Side-chain swaps in a nanobody designed against a Flavobacteriales DUF4783 protein

Our target is a DUF4783 domain-containing protein from a Flavobacteriales bacterium: MKLTITIFLLSISAFFFNPFPENDIFSNAFKTGNAKEISKYFGNSVDLNIPGSEGVYSKAQAEQILKDFFTKNTTKSYSSLHNGTSKDSHYAIGSLITAKGTFRTYVLYKKEGANITIQELRLEQE

Here is the starting nanobody, numbered sequentially rather than by an antibody scheme: QVQLVESGGGLVQVGGSLRLSCVVSGSVDDILLMGWYRQAPGKRREMVADIFDDGTTYYAGSVKGRFTISRDNAKKTSYLQMNNVKPEDTGVYYCRLAYDGAYWGQGTQVTVSS

In silico complex, binder last:
């Protein structure tokens, strides 16, 4: 019976379930500016695109670049905008608000069971 | 195999309009993201616009209000309508899609002349 839809009355029960896309796997790390936490998901190399730093970097290099970014751009908040899967690839896209501006985040990653490997991370100023 | 072919680039006068197209060929379905990037000489490739499978769009601040991205899922095609173009819009425009990885087209040149 499709009547249940009509009551999409707003579930203020969204109050008990986050009505926004709850988050992507990286949300807590972005919210806290925690480069080390994000870097746990880097493979031996990662395609990074952050203002001033574009290219393929080692895990250690990418972590340092991301740490410098968060140091210079102190995080105020993060919201997940889109998550999706196409074939074997996953995308997590969000909005990172910092003291120096708002950045669109893009994380392309692979997931094999519990193993998550970031292939590409982009931070693009809006 | 997946291929992206951009078309519609060329010379356009300041204040004019141009429409770019990107056709995706190959065995693909359920494309999550189609987008456009651009690169001026000596500069990094920058995002211009994205459109998701549900129709949600995002734009770079420099083009918001002037450019419109759209897509036709049946034709596996994205469009970038460029209106009121400015000299800073000159560059090579690349389409991008997300499917089982990130894919890029070969690029199409847009040159804005006064």
């Amino acid at each position: 019976m499709k009547l249940t839809i009509t009551i999409f009355l707003l579930s203020i029960s969204a109050f008990f379930f986050n009505p926004f896309p709850e988050n992507d796997i990286f949300s807590n790390a972005f919210k806290t500016g925690n480069a080390k936490e994000i870097s746990k998901y880097f493979g031996n190399s990662v395609d990074l695109n952050i203002p001033g730093s574009e290219g393929v970097y080692s895990k250690a290099q990418a972590e340092q670049i991301l740490k410098d970014f968060f140091t210079k751009n102190t995080t105020k908040s993060y919201s997940s905008l889109h998550n999706g899967t196409s074939k074997d690839s996953h995308y997590a896209i969000g909005s990172l608000i910092t003291a120096k501006g708002t950045f669109r985040t893009y994380v392309l990653y692979k997931k094999e069971g519990a193993n998550i490997t970031i292939q590409e991370l982009r931070l693009e100023q809006e | 195999q997946v291929q992206l072919v951009e078309s519609g680039g060329g010379l356009v006068q300041v204040g004019g309009s141009l429409r770019l197209s990107c056709v995706v060929s190959g065995s693909v379905d359920d494309i999550l993201l189609m987008g456009w990037y651009r690169q001026a000489p000596g500069k990094r490739r920058e995002m211009v616009a994205d459109i998701f499978d549900d129709g949600t769009t995002y734009y770079a601040g420099s083009v918001k209000g002037r450019f419109t991205i759209s897509r036709d899922n049946a034709k596996k095609t994205s469009y970038l309508q460029m209106n009121n173009v400015k000299p800073e819009d000159t560059g090579v425009y690349y389409c991008r899609l997300a499917y089982d990885g990130a894919y890029w087209g070969q690029g199409t040149q847009v040159t804005v002349s006064s």

Every structure and binding outcome we discuss is a computed prediction, and none comes from an assay.

We begin with the starting design as our template and make two swaps, Leu33 to Tyr in CDR1 and Asp50 to Leu in CDR2. The variant is predicted to bind worse. In the template, Asp50 forms a salt bridge with the target's Arg104 and a hydrogen bond with its Tyr106, and leucine can do neither. Leu33 only grazes target Tyr91 and Tyr106. The variant has no reliable placement on the target, so we cannot inspect its contacts or say which swap is responsible.

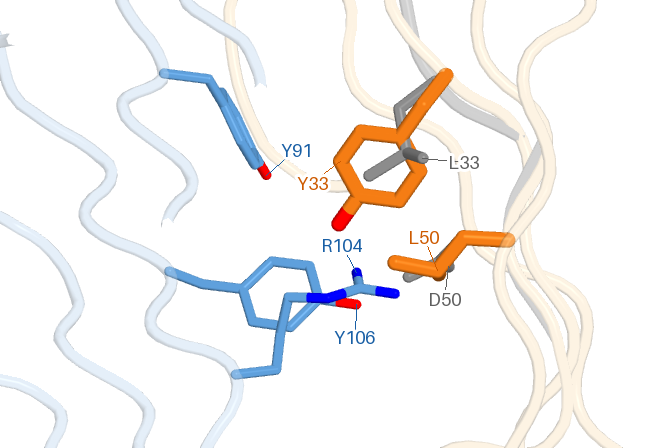
Leu33 to Tyr and Asp50 to Leu are overlaid on the template's pose near target Tyr91, Arg104 and Tyr106, with old side chains gray, new ones orange and target residues blue. In every panel, a dashed line is a polar contact in that particular model; some don't hold up in repeat predictions, and the text doesn't count them.

Now take Tyr58 to Glu, in CDR2. Predicted binding is about the same, and we keep the template. The tyrosine lies against the target's Leu81, His82 and Arg104, whereas the glutamate makes a salt bridge with Arg104. A charge pair apparently makes up for the lost packing without surpassing it.

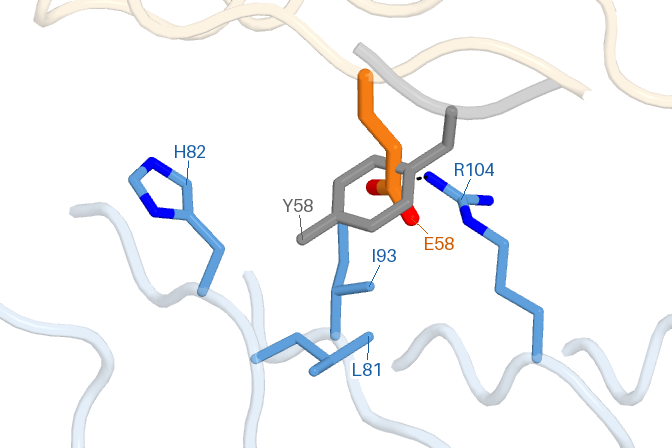
Tyr58 to Glu is shown with target Leu81, His82, Ile93 and Arg104.

In CDR3, swapping Asp100 to Gln is predicted to destabilize the complex. The aspartate rests on target Lys87 and makes backbone hydrogen bonds with target Ser89 and Lys110. Glutamine merely brushes Ser89, and the binder's Tyr99 also comes away from Lys87. With lysines nearby, a short acidic side chain may help hold this loop in place.

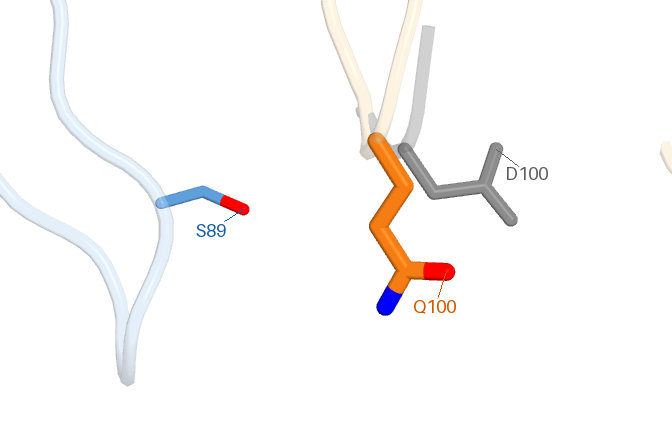
Asp100 to Gln is shown near target Ser89, with the old binder overlaid on the new pose.

Next we pair Thr56 to Glu in CDR2 with Ala98 to Glu in CDR3. The predicted stability of the complex is essentially unchanged. Glu56 hydrogen-bonds to target His82, which the threonine hardly reached. Glu98 trades alanine's packing on target Tyr91 for a salt bridge with target Arg122, but that brings it close to the like charge of target Glu120. The binder shifts, and the gains and costs seem to cancel.

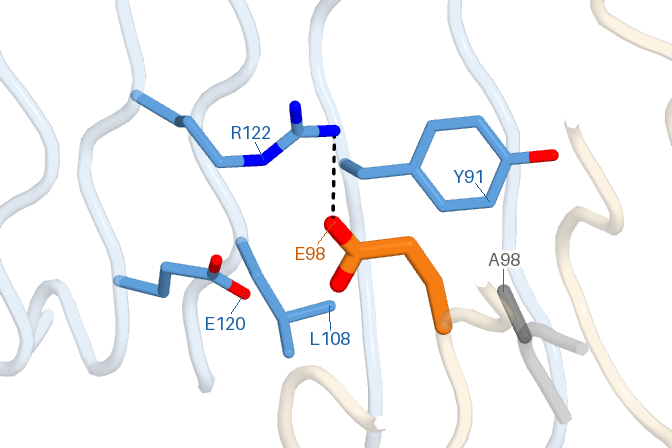
Ala98 to Glu is shown with target Tyr91, Leu108, Glu120 and Arg122.

What about Ala98 to Val on its own? This variant is predicted to bind better, and it becomes the template. Where alanine sat on target Tyr91, valine lightly touches target Leu108, and the binder's Thr56 settles against target His82. A slightly larger hydrophobic group plausibly suits this spot, though such sparse contacts do not really explain the gain.

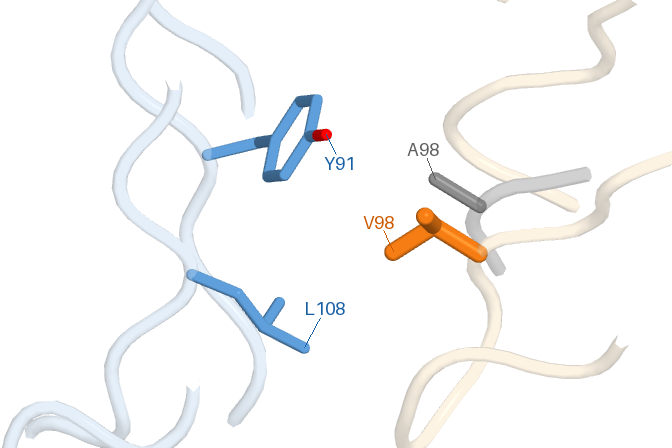
Ala98 to Val is shown beside target Tyr91 and Leu108.

We then combine Leu33 to Ala with Tyr58 to Leu, and the prediction is for far worse binding. Leu33 leans on target Tyr91 in this template, while alanine finds no lasting partner. Tyr58 packs on target Leu81 and His82 and hydrogen-bonds to the Leu81 backbone, but leucine lands on target Tyr106 as the binder shifts. Trimming both side chains may leave too little support for the pose.

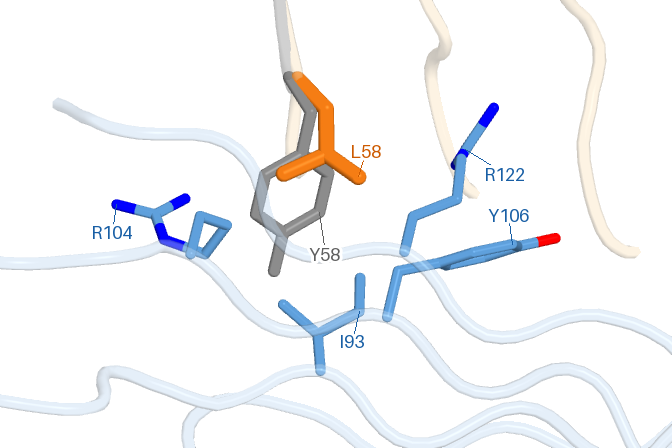
Tyr58 to Leu is shown among target Ile93, Arg104, Tyr106 and Arg122, with the old binder overlaid on the new pose.

Another variant carries Asp30 to Gly in CDR1 and Asp53 to Gln in CDR2. It is predicted to destabilize the complex. Asp30 has a backbone hydrogen bond to target Ser86, which fades to a glancing contact with glycine, perhaps because the loop is more flexible. Binder position 53 has no steady contact either way, but we cannot rule out an indirect effect.

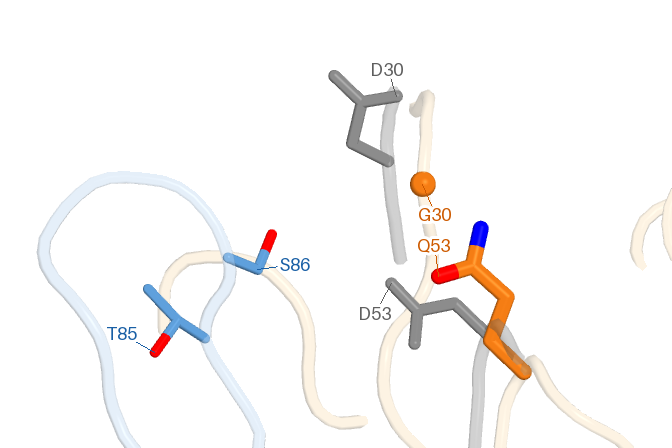
Asp30 to Gly and Asp53 to Gln are shown with target Thr85 and Ser86.

Here is Leu33 to Ala by itself, which is predicted to bind worse. Again the contact with target Tyr91 disappears, and new packing of the binder's Leu32 on target Ser86 evidently does not compensate. The penalty is milder than when Leu58 came along, which suggests both swaps cost something on this template.

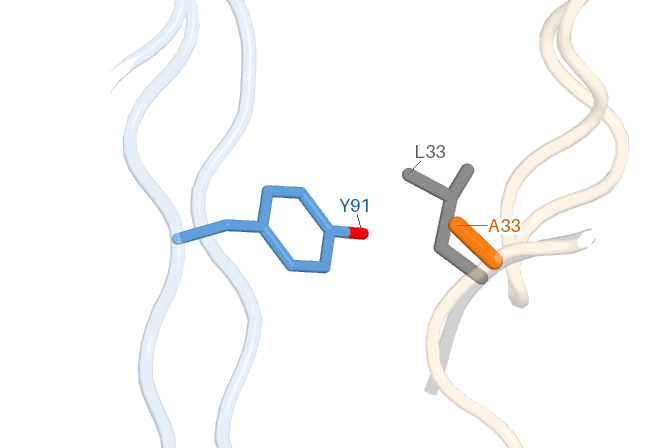
Leu33 to Ala is shown next to target Tyr91.

Within CDR2, we try Phe52 to Lys together with Asp54 to Lys. The pair is predicted to destabilize the complex severely. Phe52 covers the target's His82, Tyr91 and Ile93, and Asp54 just reaches His82. No dependable pose emerges for the variant. Placing a charge on that largely nonpolar patch could be costly, as could bringing two lysines toward a face that already bears arginines.

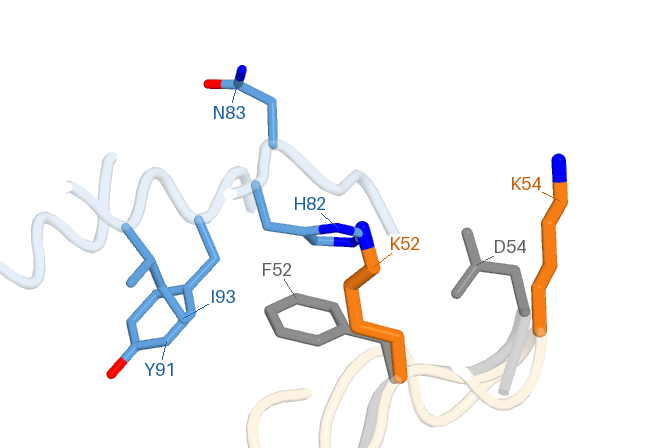
Phe52 to Lys and Asp54 to Lys are overlaid on the template's pose near target His82, Asn83, Tyr91 and Ile93.

With Leu33 to Trp and Phe52 to Leu, the nanobody is predicted to bind far worse. Tryptophan keeps the contact with target Tyr91 and adds target Tyr106, while Leu52 touches the same residues as the phenylalanine. Those contacts do not account for so large a drop. One possibility is that the bulky indole crowds the interface.

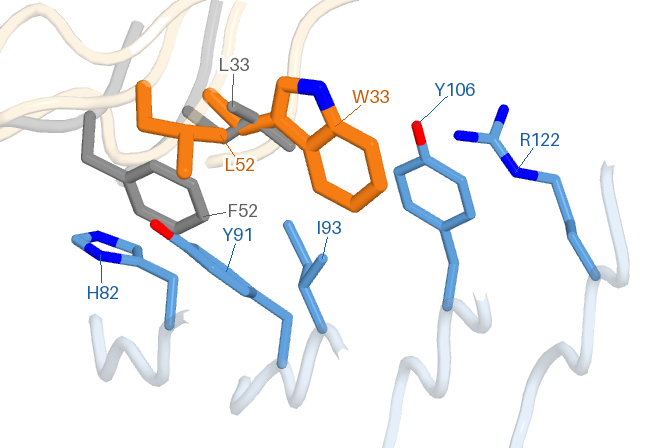
Leu33 to Trp and Phe52 to Leu are shown with target His82, Tyr91, Ile93, Tyr106 and Arg122.

Now consider Leu33 to Ala with Phe52 to Pro. This combination is predicted to stabilize the complex, so we carry both swaps forward. Proline keeps phenylalanine's hold on target His82 and Ile93 but gives up Tyr91, and this time Ala33 does reach Tyr91. The binder's Leu32 also spreads onto target Ser86, Ser89 and His90. Since Ala33 alone was unfavorable, proline seems to matter, either by itself or in partnership. Perhaps two compact side chains let CDR1 sit closer.

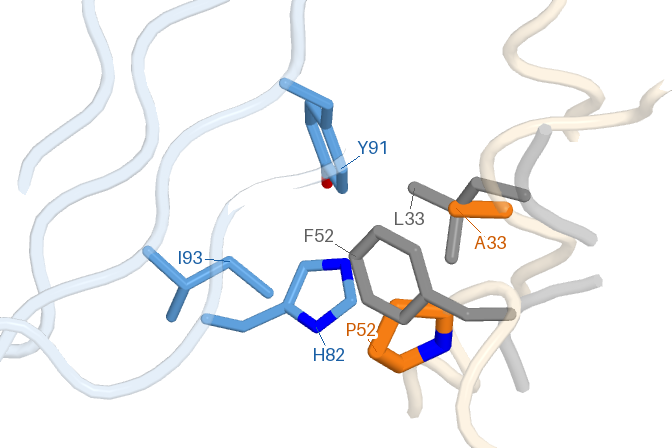
Leu33 to Ala and Phe52 to Pro are shown against target His82, Tyr91 and Ile93.

Back in CDR3, Tyr99 to Ala leaves predicted binding much as it was, and the template stays. The tyrosine only skims the target's Ser86, Lys87 and Ser89, while alanine makes a backbone hydrogen bond with Ser89. The ring appears dispensable here.

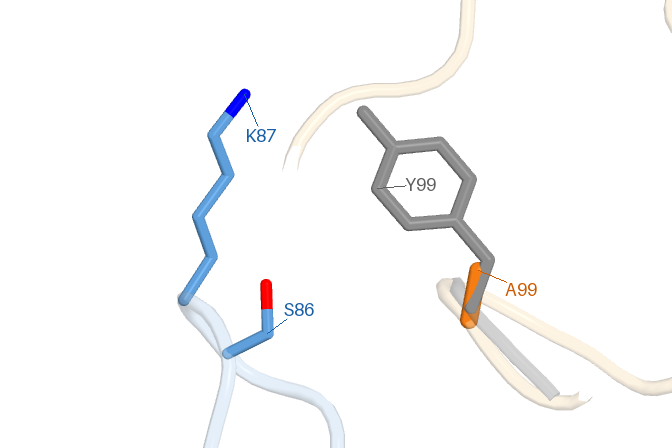
Tyr99 to Ala is shown near target Ser86 and Lys87.

Our next pair is Asp54 to Leu in CDR2 and Arg96 to Tyr in CDR3. It is predicted to destabilize the complex greatly. Asp54 now hydrogen-bonds to target His82, and Arg96 forms a salt bridge with target Glu120, despite lying near target Arg122. The variant loses both links and docks differently, with Leu54 at target Lys87 and Tyr96 on target Ile93. Those polar links may help set the binder's orientation, though we cannot separate their roles.

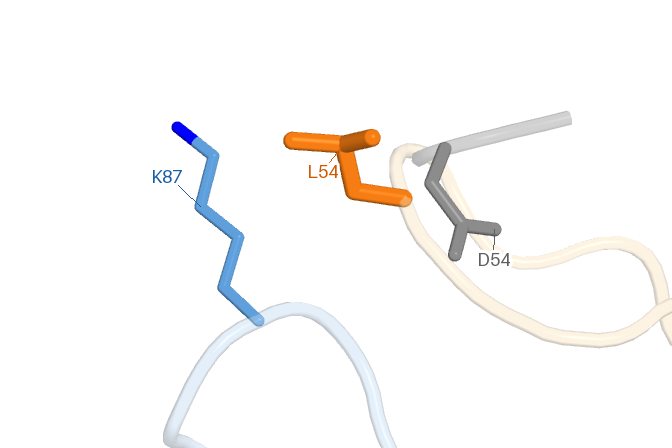
Asp54 to Leu is shown beside target Lys87, with the old binder overlaid on the new pose.

We turn to Tyr58 to Leu with Tyr99 to Ala. Predicted to bind better, this variant becomes the template. Tyr58 spanned target Leu81, Ile93 and Arg104, whereas leucine rests on just Ile93, a good hydrophobic match. Ala99 makes only faint contacts. Elsewhere, the binder's Met47 packs on target Arg104, and its Asp50 and Arg96 hydrogen-bond to target Tyr106 and Tyr91, respectively. Ala99 alone made no difference, which points to Leu58 or the combination. Recall that Leu58 seemed costly alongside Phe52, so its value probably depends on its neighbors.

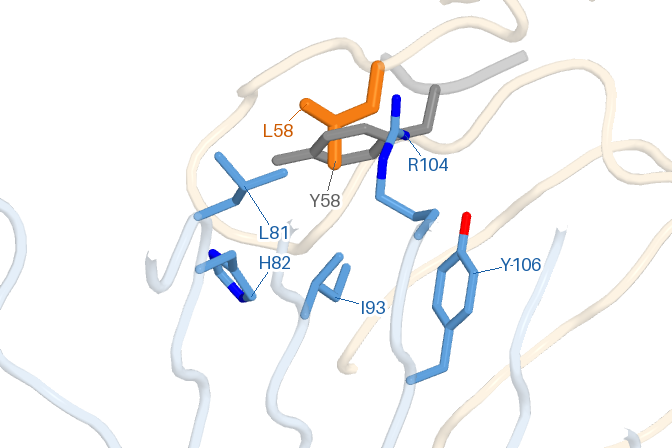
Tyr58 to Leu is shown with target Leu81, His82, Ile93, Arg104 and Tyr106.

A single swap, Pro52 to Ile, is predicted to bind far worse. Both residues pack on target His82 and Ile93, so the visible losses lie elsewhere. The binder's Met47 and the backbone of its Tyr59 let go of target Arg104, and its Arg96 loses the hydrogen bond to target Tyr91. I infer that proline's compact shape or restricted backbone helps seat the surrounding surface.

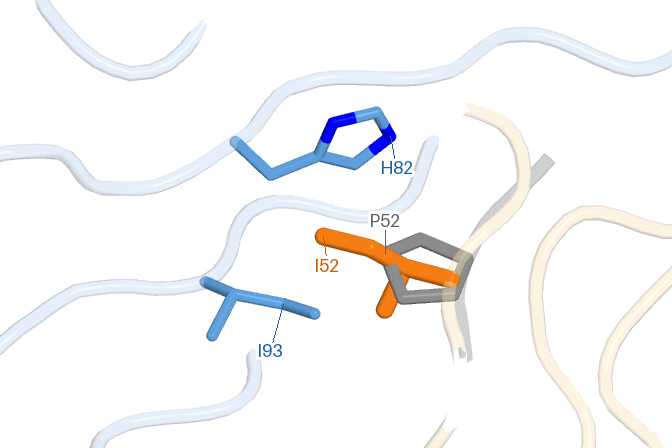
Pro52 to Ile is shown against target His82 and Ile93.

Then come Asp50 to Glu and Asp100 to Asn, which together are predicted to destabilize the complex. The longer Glu50 still packs on target Tyr106 but moves its hydrogen bond from there to target Tyr91. Asn100 loses the backbone hydrogen bond with target Lys110, and the binder's Met47 and Tyr59 again release target Arg104. Length may matter at position 50, and charge at 100, in keeping with the earlier glutamine.

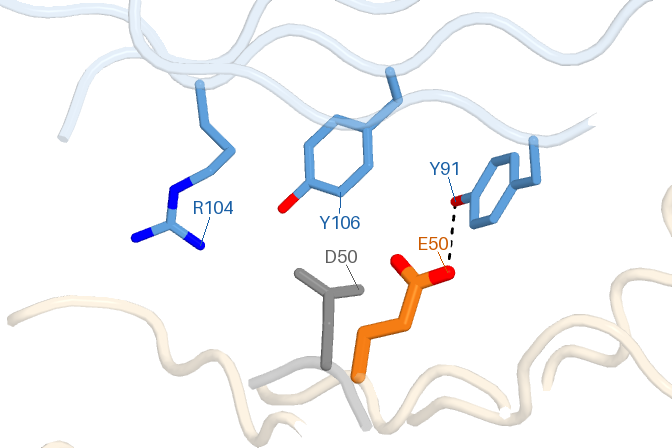
Asp50 to Glu is shown with target Tyr91, Arg104 and Tyr106.

Suppose we make the swaps Ala33 to Tyr and Val98 to Leu. The result is predicted to bind far worse. Tyr33 extends beyond target Tyr91 to Ile93 and Tyr106, while Leu98 keeps valine's partners, target Tyr91 and Leu108. However, the binder's Asp29 loses its salt bridge with target Lys87, and its Leu32 leaves target Ser89. The added bulk may be prying CDR1 away.

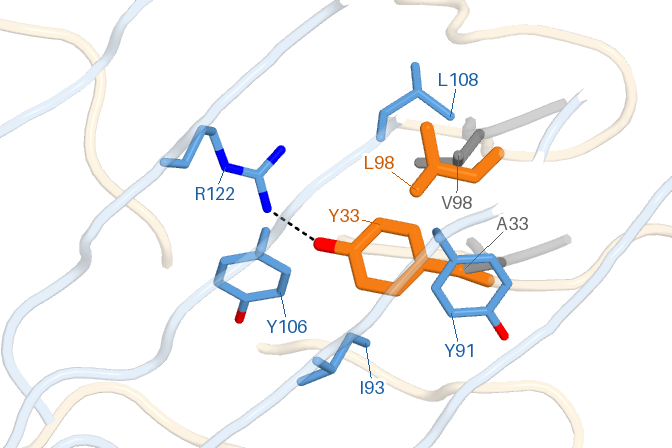
Ala33 to Tyr and Val98 to Leu are shown among target Tyr91, Ile93, Tyr106, Leu108 and Arg122.

For Asp30 to Gln with Val98 to Glu, we see a strong predicted destabilization. Gln30 engages target Ser86 more fully than the aspartate, through packing and a backbone hydrogen bond. Glu98 stays on target Tyr91, but it loses Leu108 and sits near the negative charge of target Glu120. Unlike the earlier Glu98, it has no salt bridge with target Arg122 to offset that repulsion, which makes it the likelier cause.

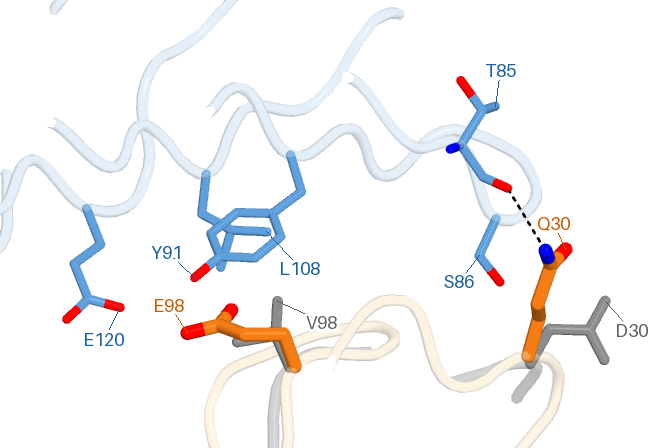
Asp30 to Gln and Val98 to Glu are shown with target Thr85, Ser86, Tyr91, Leu108 and Glu120.

Now we pair Leu32 to Asn in CDR1 with Pro52 to Leu, and the variant is predicted to bind worse. Leu32 lies across target Gly84, Thr85, Ser86, Ser89 and Tyr91. Asparagine adds a hydrogen bond to the Thr85 backbone but gives up both serines. Leu52 keeps proline's partners, yet the binder's Asp54 loses its hydrogen bond to target His82. Either reduced coverage or the loss of proline could be responsible.

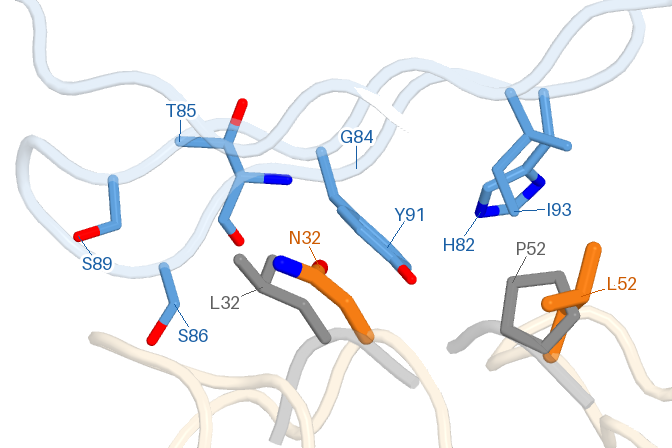
Leu32 to Asn and Pro52 to Leu are shown with target His82, Gly84, Thr85, Ser86, Ser89, Tyr91 and Ile93.

The best design overall therefore carries Leu33 to Ala, Phe52 to Pro, Tyr58 to Leu, Ala98 to Val and Tyr99 to Ala. It is predicted to bind far better than the starting nanobody, with a confidently modelled interface.

Its sequence is: QVQLVESGGGLVQVGGSLRLSCVVSGSVDDILAMGWYRQAPGKRREMVADIPDDGTTLYAGSVKGRFTISRDNAKKTSYLQMNNVKPEDTGVYYCRLVADGAYWGQGTQVTVSS

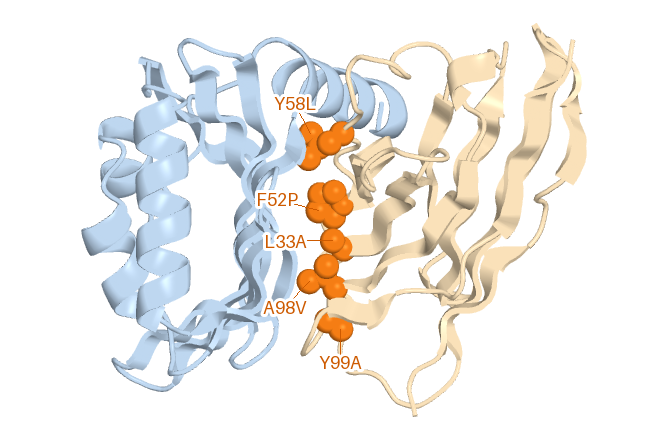
The whole final complex is shown with the target pale blue, the binder pale orange and the side chains that differ from the start as orange spheres.

So what does this target want? The predictions favor compact, nonpolar side chains against its strands. On the binder, that means Pro52 on target His82 and Ile93, paired with Ala33 on target Tyr91. In that setting they favor Leu58 on target Ile93, along with Val98 on target Tyr91 and Leu108, and Leu32 across the stretch around target Ser86. Binder position 99 needs no ring.

Around this core, the predictions favor keeping the binder's charged residues: Asp50 for target Tyr106, Asp54 for target His82, Arg96 for target Glu120 and Asp100 near target Lys110. Most of that evidence comes from paired swaps, so individual roles are less certain. The framework residues Tyr37, Met47 and Trp104 add packing across the target's Arg104, Arg122 and Glu124, though none is varied here.

The predictions argue against aromatic bulk at binder position 33, replacing proline at 52, lysines at 52 and 54 together, and an uncompensated negative charge near target Glu120. Above all, they favor choosing neighboring side chains together, because a swap that is costly alone can belong in the best combination.